Interviewer: The starting design is an 86-residue minibinder against a putative LAGLIDADG homing endonuclease from Atlauavirus tusconc8.

Target: MDEFSWFVGIYEGEGCFGSRICKKKYKDREYRNAGIYLTIKMTDEDTIARVAKFLGQSYGVVDRKYSERTGRKTLYRVRQMGGASNGKLYDLAQRMLPHLSQRRQEQIRGHIEKAQNLI

Starting design: SLDQRLKFDPTFGIILPDGEKNFFAGVEVTIQDAHNNLMQIVDEQAGKGKIIIRLNGKPFILDTEEMTYEELQAKVMEVLEEKANQ

Predicted complex (target, then binder):
């Protein structure tokens, strides 16, 4: 099984897709990013690391202080952000769509449209 | 060149302003892709403090409060060029 097919299976079960506007404040400028994002969170670090490798992204720990305080398993997260009309994440989303459930397709298409309207 | 490929492992460490850590998971990516990935992290932390990147024990400081956007871009490239010369 190729890595893309494996990734699509993980995304169907565990993935999250969204859209947002982020106002960024640097020393010398302010600007707004409107776009789409894909997130996967799992307690299995090996799986998250494999997803991160496939995406070419870093991964991190979600809410480390909560996990340490409560004794719950560490939750790992990988996130990829991108533009709503082109780019690596947009292309990945288009490639995934025919292989996903109808519910996931509607969510992805809806968020892409929403992000395009926010620009 | 921006098309040169770098191989990362989890020992390439990124410490966020709140003390949380990010890792690269054995990825092999172009310098351009790595720069884009790191600039996403910089964007998420904009105005929130210092990002520390550790490369072979050497720290690189990305001060999102005190550096301009162009300075941050250049510092990220400096890290990647150092990585490329390993």

How does it sit?

Designer: Binder Phe23, on the third strand, makes a backbone-to-backbone hydrogen bond with target Tyr59. The binder's first helix runs past target Gln57, Arg79 and Met81, while binder Val42, Ala46, Tyr69 and Leu72 gather around target Tyr26. All structures and outcomes here are computed predictions, untested by experiment.

Interviewer: Would swapping binder glutamine 40 to glutamate help or hurt?

Designer: It is predicted to hurt badly. Gln40, on the first helix, rests against target Met81 and hydrogen-bonds to its backbone, whereas the variant has no reliable placement. Glutamate's charge, or the loss of the amide's hydrogen-bond donor, may be responsible.

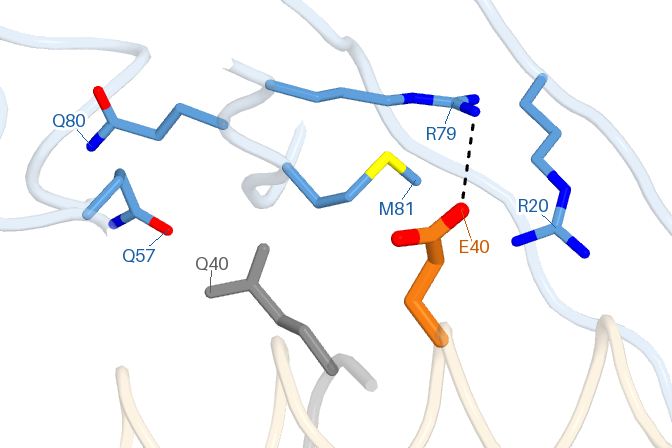
Glutamine 40 (gray) to glutamate (orange), with target residues including Gln57, Gln80 and Met81 in blue. Only one of the repeated predictions is pictured each time, with dashes for its possible hydrogen bonds; some don't hold up in repeat predictions, and the text doesn't count them.

Interviewer: Suppose we change alanine 25 to proline. What happens?

Designer: Predicted binding weakens sharply. This loop alanine touches target Ala49 and Tyr59, and with proline the docking becomes uncertain. The loop may need a small residue with an ordinary backbone.

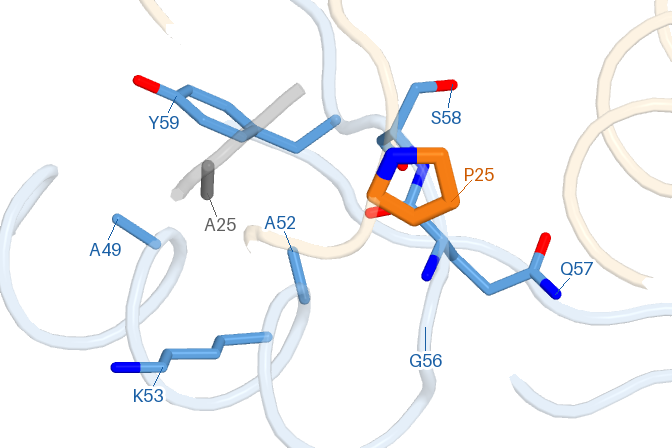
Alanine 25 to proline, overlaid on the earlier pose near target Ala49 and Tyr59.

Interviewer: Would phenylalanine 24 to leucine improve on the baseline, our best design so far?

Designer: No, a large setback is predicted. The loop's aromatic ring lies against target Ser58, and leucine leaves no dependable arrangement. Hydrophobicity alone seems insufficient.

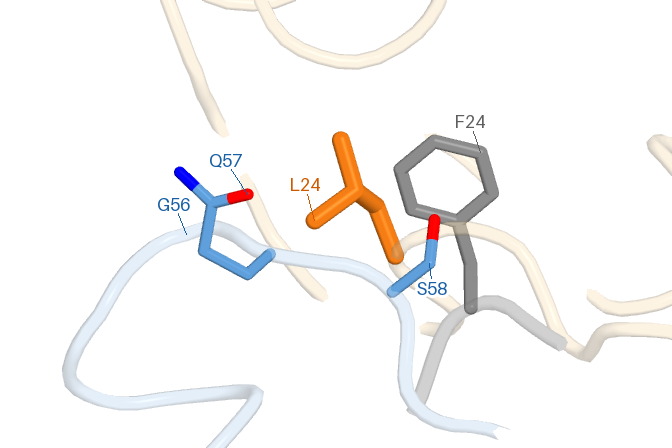
Phenylalanine 24 to leucine, with target Gly56, Gln57 and Ser58.

Interviewer: Does alanine 46 to methionine reduce binding?

Designer: Yes, greatly, in the prediction. This loop alanine nestles against target Tyr26, but the variant's position is unresolved. A long side chain may crowd that cluster.

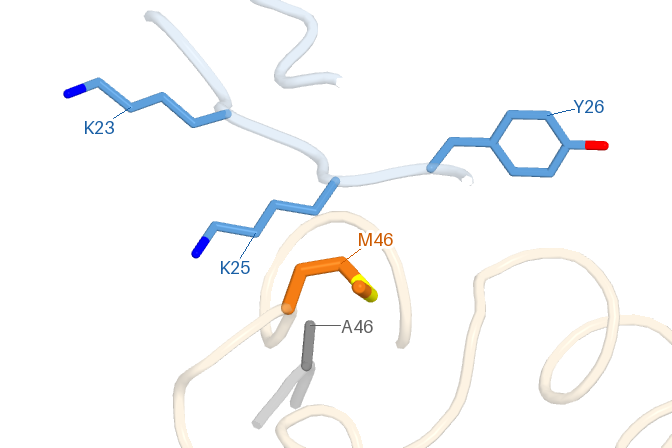
Alanine 46 to methionine, with target Lys23, Lys25 and Tyr26.

Interviewer: Should phenylalanine 24 to glutamine be avoided?

Designer: Yes, modelled binding drops steeply, with no convincing complex. A flexible polar amide apparently cannot replace the broad ring against target Ser58.

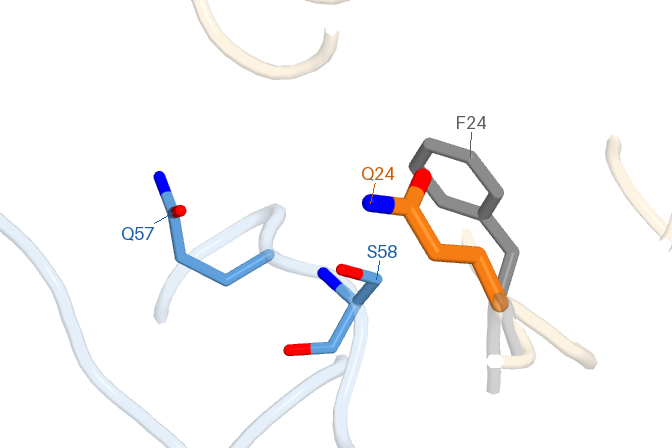
Phenylalanine 24 to glutamine, overlaid on the earlier pose near target Gln57 and Ser58.

Interviewer: Is tyrosine 69 to isoleucine expected to enhance or reduce affinity?

Designer: It is expected to reduce it greatly. Tyr69, on the second helix, contacts target Tyr26 and Arg29, and its backbone hydrogen-bonds to target Asp28. The variant cannot be placed reliably, perhaps because isoleucine lacks the ring's reach and flat face.

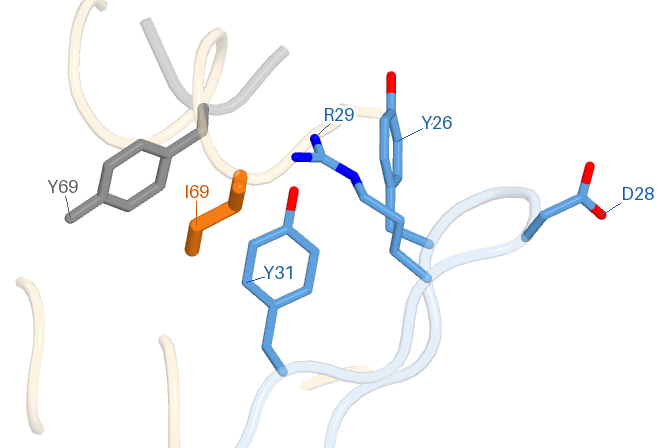
Tyrosine 69 to isoleucine, with target Tyr26, Asp28 and Arg29.

Interviewer: Would isoleucine 41 to threonine help or hurt?

Designer: It is predicted to hurt. Ile41, on the first helix, only grazes target Ser58, yet threonine leaves the docking in doubt. So faint a contact doesn't explain the loss.

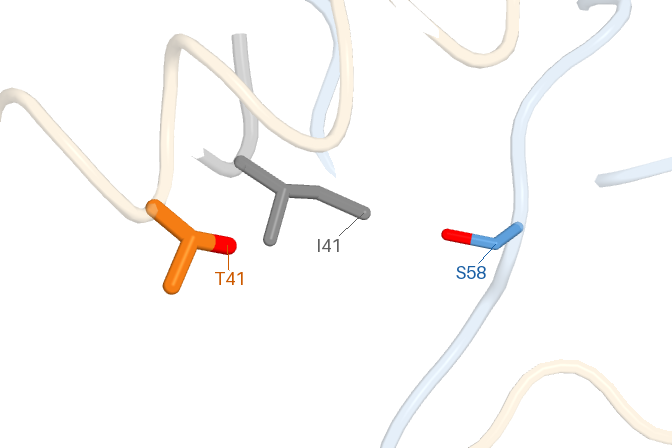
Isoleucine 41 to threonine, with target Ser58.

Interviewer: Suppose we swap aspartate 43 to tryptophan. What follows?

Designer: Binding is expected to weaken severely. Asp43, on the first helix, touches target Lys24 and hydrogen-bonds to target Tyr26 and Tyr31. No clear complex emerges with tryptophan, whose bulk probably disrupts that polar network.

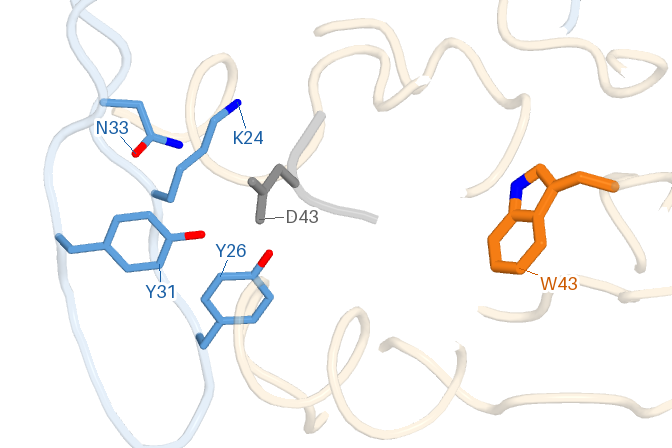
Aspartate 43 to tryptophan, overlaid on the earlier pose near target Lys24, Tyr26 and Tyr31.

Interviewer: Would the aspartate 43 to phenylalanine variant improve on the baseline?

Designer: No, it is a major predicted setback, again without a settled placement. Both aromatic swaps remove a compact hydrogen-bond acceptor and a negative charge beside target Lys24, which suggests those features matter.

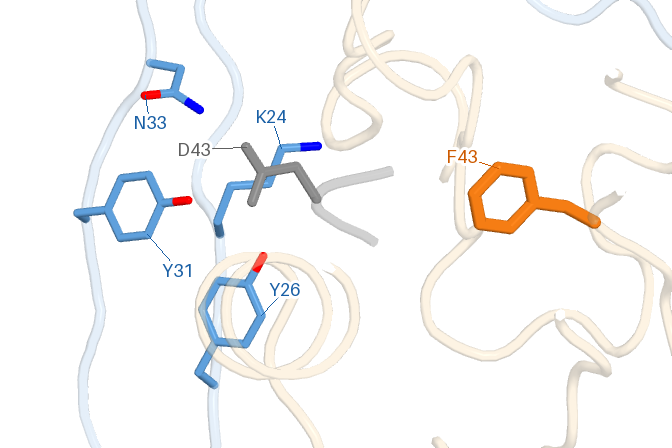
Aspartate 43 to phenylalanine, overlaid on the earlier pose near target Lys24, Tyr26 and Tyr31.

Interviewer: Does alanine 46 to serine reduce binding?

Designer: Yes, computed binding falls a long way, and the fit against target Tyr26 becomes uncertain. Taken with methionine, this suggests the position needs something both small and nonpolar.

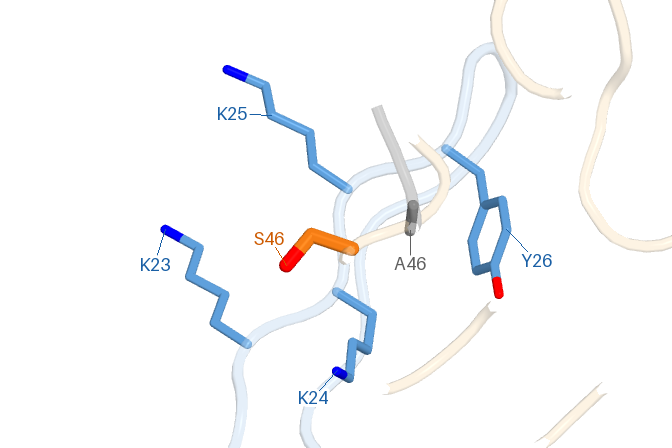
Alanine 46 to serine, overlaid on the earlier pose near target Lys24 and Tyr26.

Interviewer: Should glycine 47 to alanine be avoided?

Designer: On this baseline, yes: predicted binding drops heavily. The loop glycine only brushes target Lys25, yet the variant has no trustworthy docking. The contacts leave this unexplained.

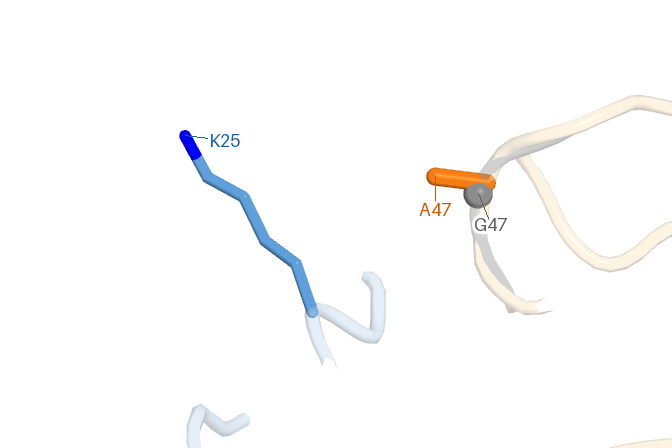
Glycine 47 to alanine, overlaid on the earlier pose near target Lys25.

Interviewer: Is phenylalanine 24 to arginine expected to enhance or reduce affinity?

Designer: A reduction is expected, though less severe than with leucine or glutamine. The placement is again uncertain. All three results fit a preference for an aromatic ring against target Ser58.

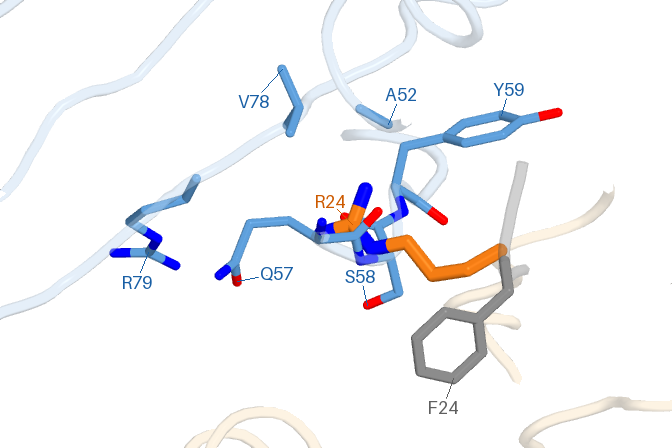
Phenylalanine 24 to arginine, overlaid on the earlier pose near target Gln57, Ser58 and Tyr59.

Interviewer: Would phenylalanine 23 to threonine help or hurt?

Designer: It is predicted to help greatly, and this variant replaces the starting design as the baseline. Threonine keeps both the backbone hydrogen bond and the packing with target Tyr59. Elsewhere, binder Glu20 gains a salt bridge to target Arg64, binder Asn22 hydrogen-bonds to target Ser58, and binder Phe24 reaches target Gln57, although binder Glu44 loses its salt bridge to target Arg79. Threonine is smaller and beta-branched, a shape that suits strands, so it may let this whole stretch seat better.

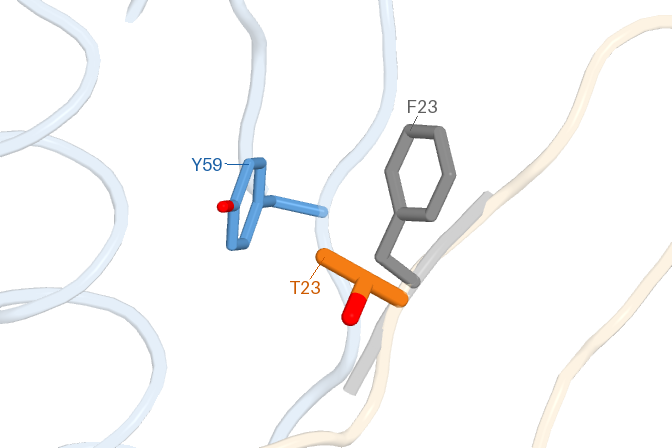
Phenylalanine 23 to threonine, with target Tyr59.

Interviewer: Suppose we now change alanine 25 to lysine. What happens?

Designer: Modelled binding weakens drastically. Ala25 has no persistent target contact in this baseline, yet lysine leaves the complex unresolved. Contacts don't explain it; as with proline, the loop's own shape may be disturbed.

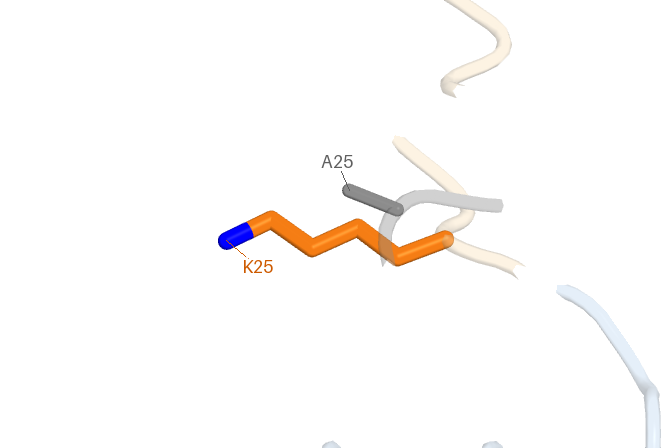
Alanine 25 to lysine, overlaid on the earlier pose, with no target residue close enough to draw.

Interviewer: Would the valine 29 to methionine variant improve on the baseline?

Designer: No, the prediction is a large setback. Val29, on the fourth strand, skims target Gly56, and the variant finds no definite position. That contact explains little, though losing a beta-branched residue might unsettle the strand.

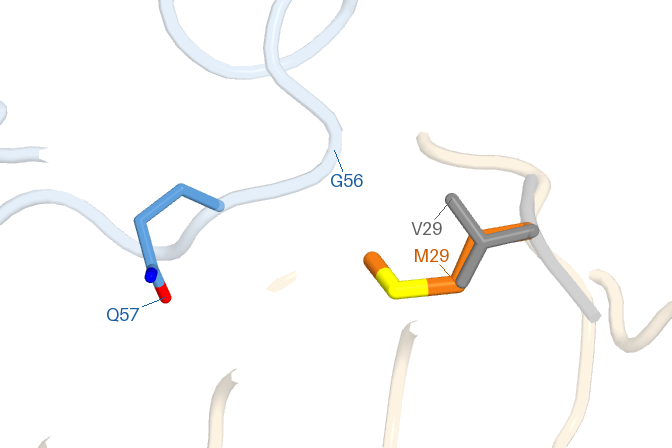
Valine 29 to methionine, overlaid on the earlier pose near target Gly56 and Gln57.

Interviewer: Does glutamate 20 to glutamine reduce binding?

Designer: Yes, predicted binding falls sharply. Glu20, on the third strand, lies against target Arg64 in a salt bridge, whereas glutamine only grazes target Val61, Asp63 and Arg64. Binder Val29 gains packing against target Gly56, without making up the loss. Glutamate and glutamine are similar in size, so the charge probably matters.

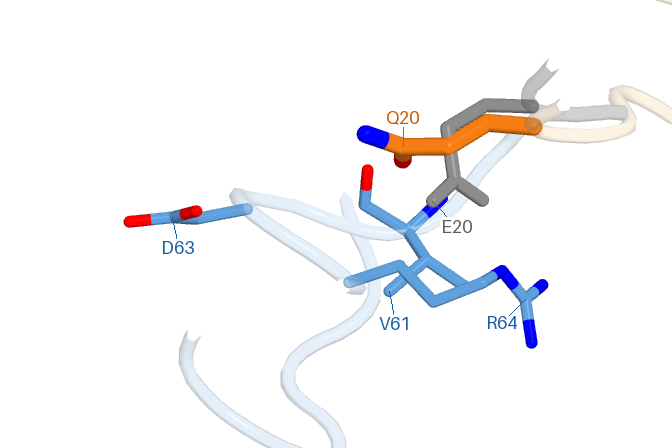
Glutamate 20 to glutamine, with target Val61, Asp63 and Arg64.

Interviewer: Should glutamate 44 to aspartate be avoided?

Designer: Yes, computed binding drops greatly. Glu44, on the first helix, rests against target Met81. Aspartate instead forms a salt bridge with target Arg79, while binder Asn22 loses its hydrogen bond to target Ser58. The shorter side chain may pull the binder into a poorer alignment, so a new salt bridge need not be a net gain.

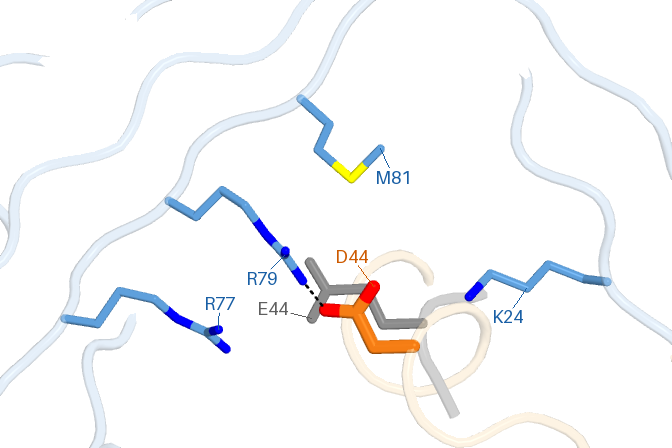
Glutamate 44 to aspartate, with target Arg79 and Met81.

Interviewer: Is asparagine 22 to glutamine expected to enhance or reduce affinity?

Designer: It is expected to enhance it greatly, and the swap joins Thr23 in the baseline. On the third strand, glutamine keeps the hydrogen bond to target Ser58 but gives up asparagine's contact with target Tyr59. Its extra methylene may allow better bond geometry, though the contacts alone don't explain the gain.

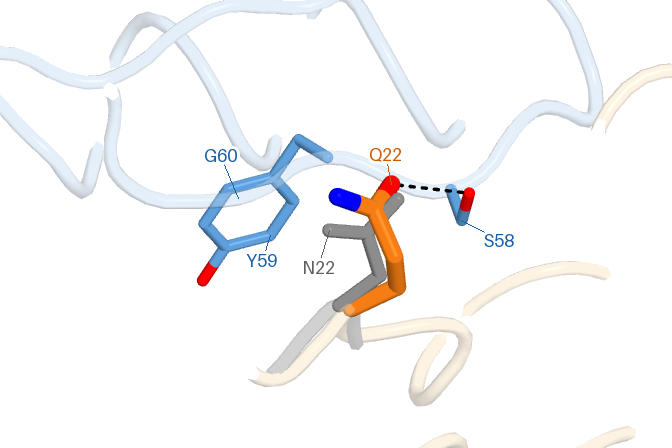
Asparagine 22 to glutamine, with target Ser58, Tyr59 and Gly60.

Interviewer: Would glycine 47 to glutamate help or hurt?

Designer: Neither, really, in the prediction, so the baseline keeps glycine. Glutamate makes fuller contact with target Lys25, but binder Glu66 loses its backbone hydrogen bond to target Lys27, and the effects may cancel. Alanine's poor result here belongs to a different baseline, so it cannot establish a general need for glycine.

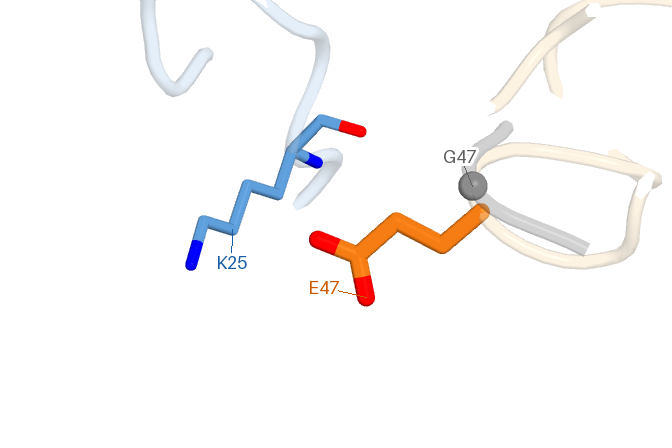
Glycine 47 to glutamate, with target Lys25.

Interviewer: Which design comes out best overall?

Designer: The one combining phenylalanine 23 to threonine with asparagine 22 to glutamine. It is predicted to bind far better than the start, with a confidently modelled interface.

Final design: SLDQRLKFDPTFGIILPDGEKQTFAGVEVTIQDAHNNLMQIVDEQAGKGKIIIRLNGKPFILDTEEMTYEELQAKVMEVLEEKANQ

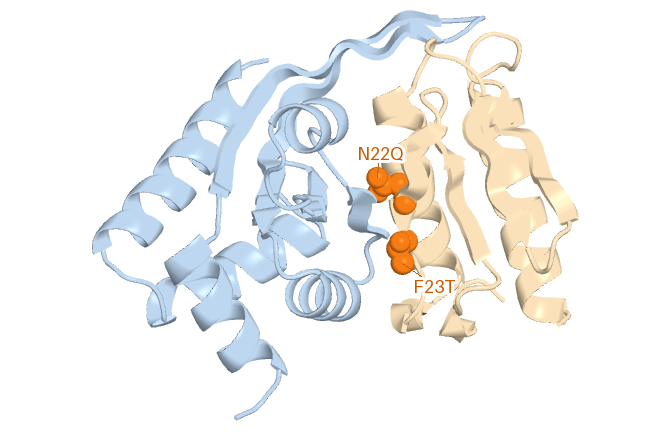
The final complex, with the target pale blue, the binder pale orange, and the changed side chains Gln22 and Thr23 as orange spheres.

Interviewer: What does this target want from a binder?

Designer: The predictions favor a strand paired with target Tyr59, carrying threonine at binder position 23, glutamine at 22 to hydrogen-bond with target Ser58, and a negative charge at 20 for target Arg64. Beside it, they favor an aromatic ring at 24.

On the first helix, they favor a neutral amide at 40 for the target backbone around Met81, aspartate at 43 for target Lys24 and Tyr26, and glutamate's length at 44. Binder Asp33 and Glu70 also form salt bridges with target Lys88 and Arg29 respectively, though no swap tests them.

Around target Tyr26, they favor a largely nonpolar cluster of binder Val42, Ala46, Tyr69 and Leu72. They argue against bulk or polarity at 46, aromatics at 43, and removing the rings at 24 or 69. Binder Ala25, Val29 and Ile41 also look worth keeping, since even residues with little target contact can be costly to change.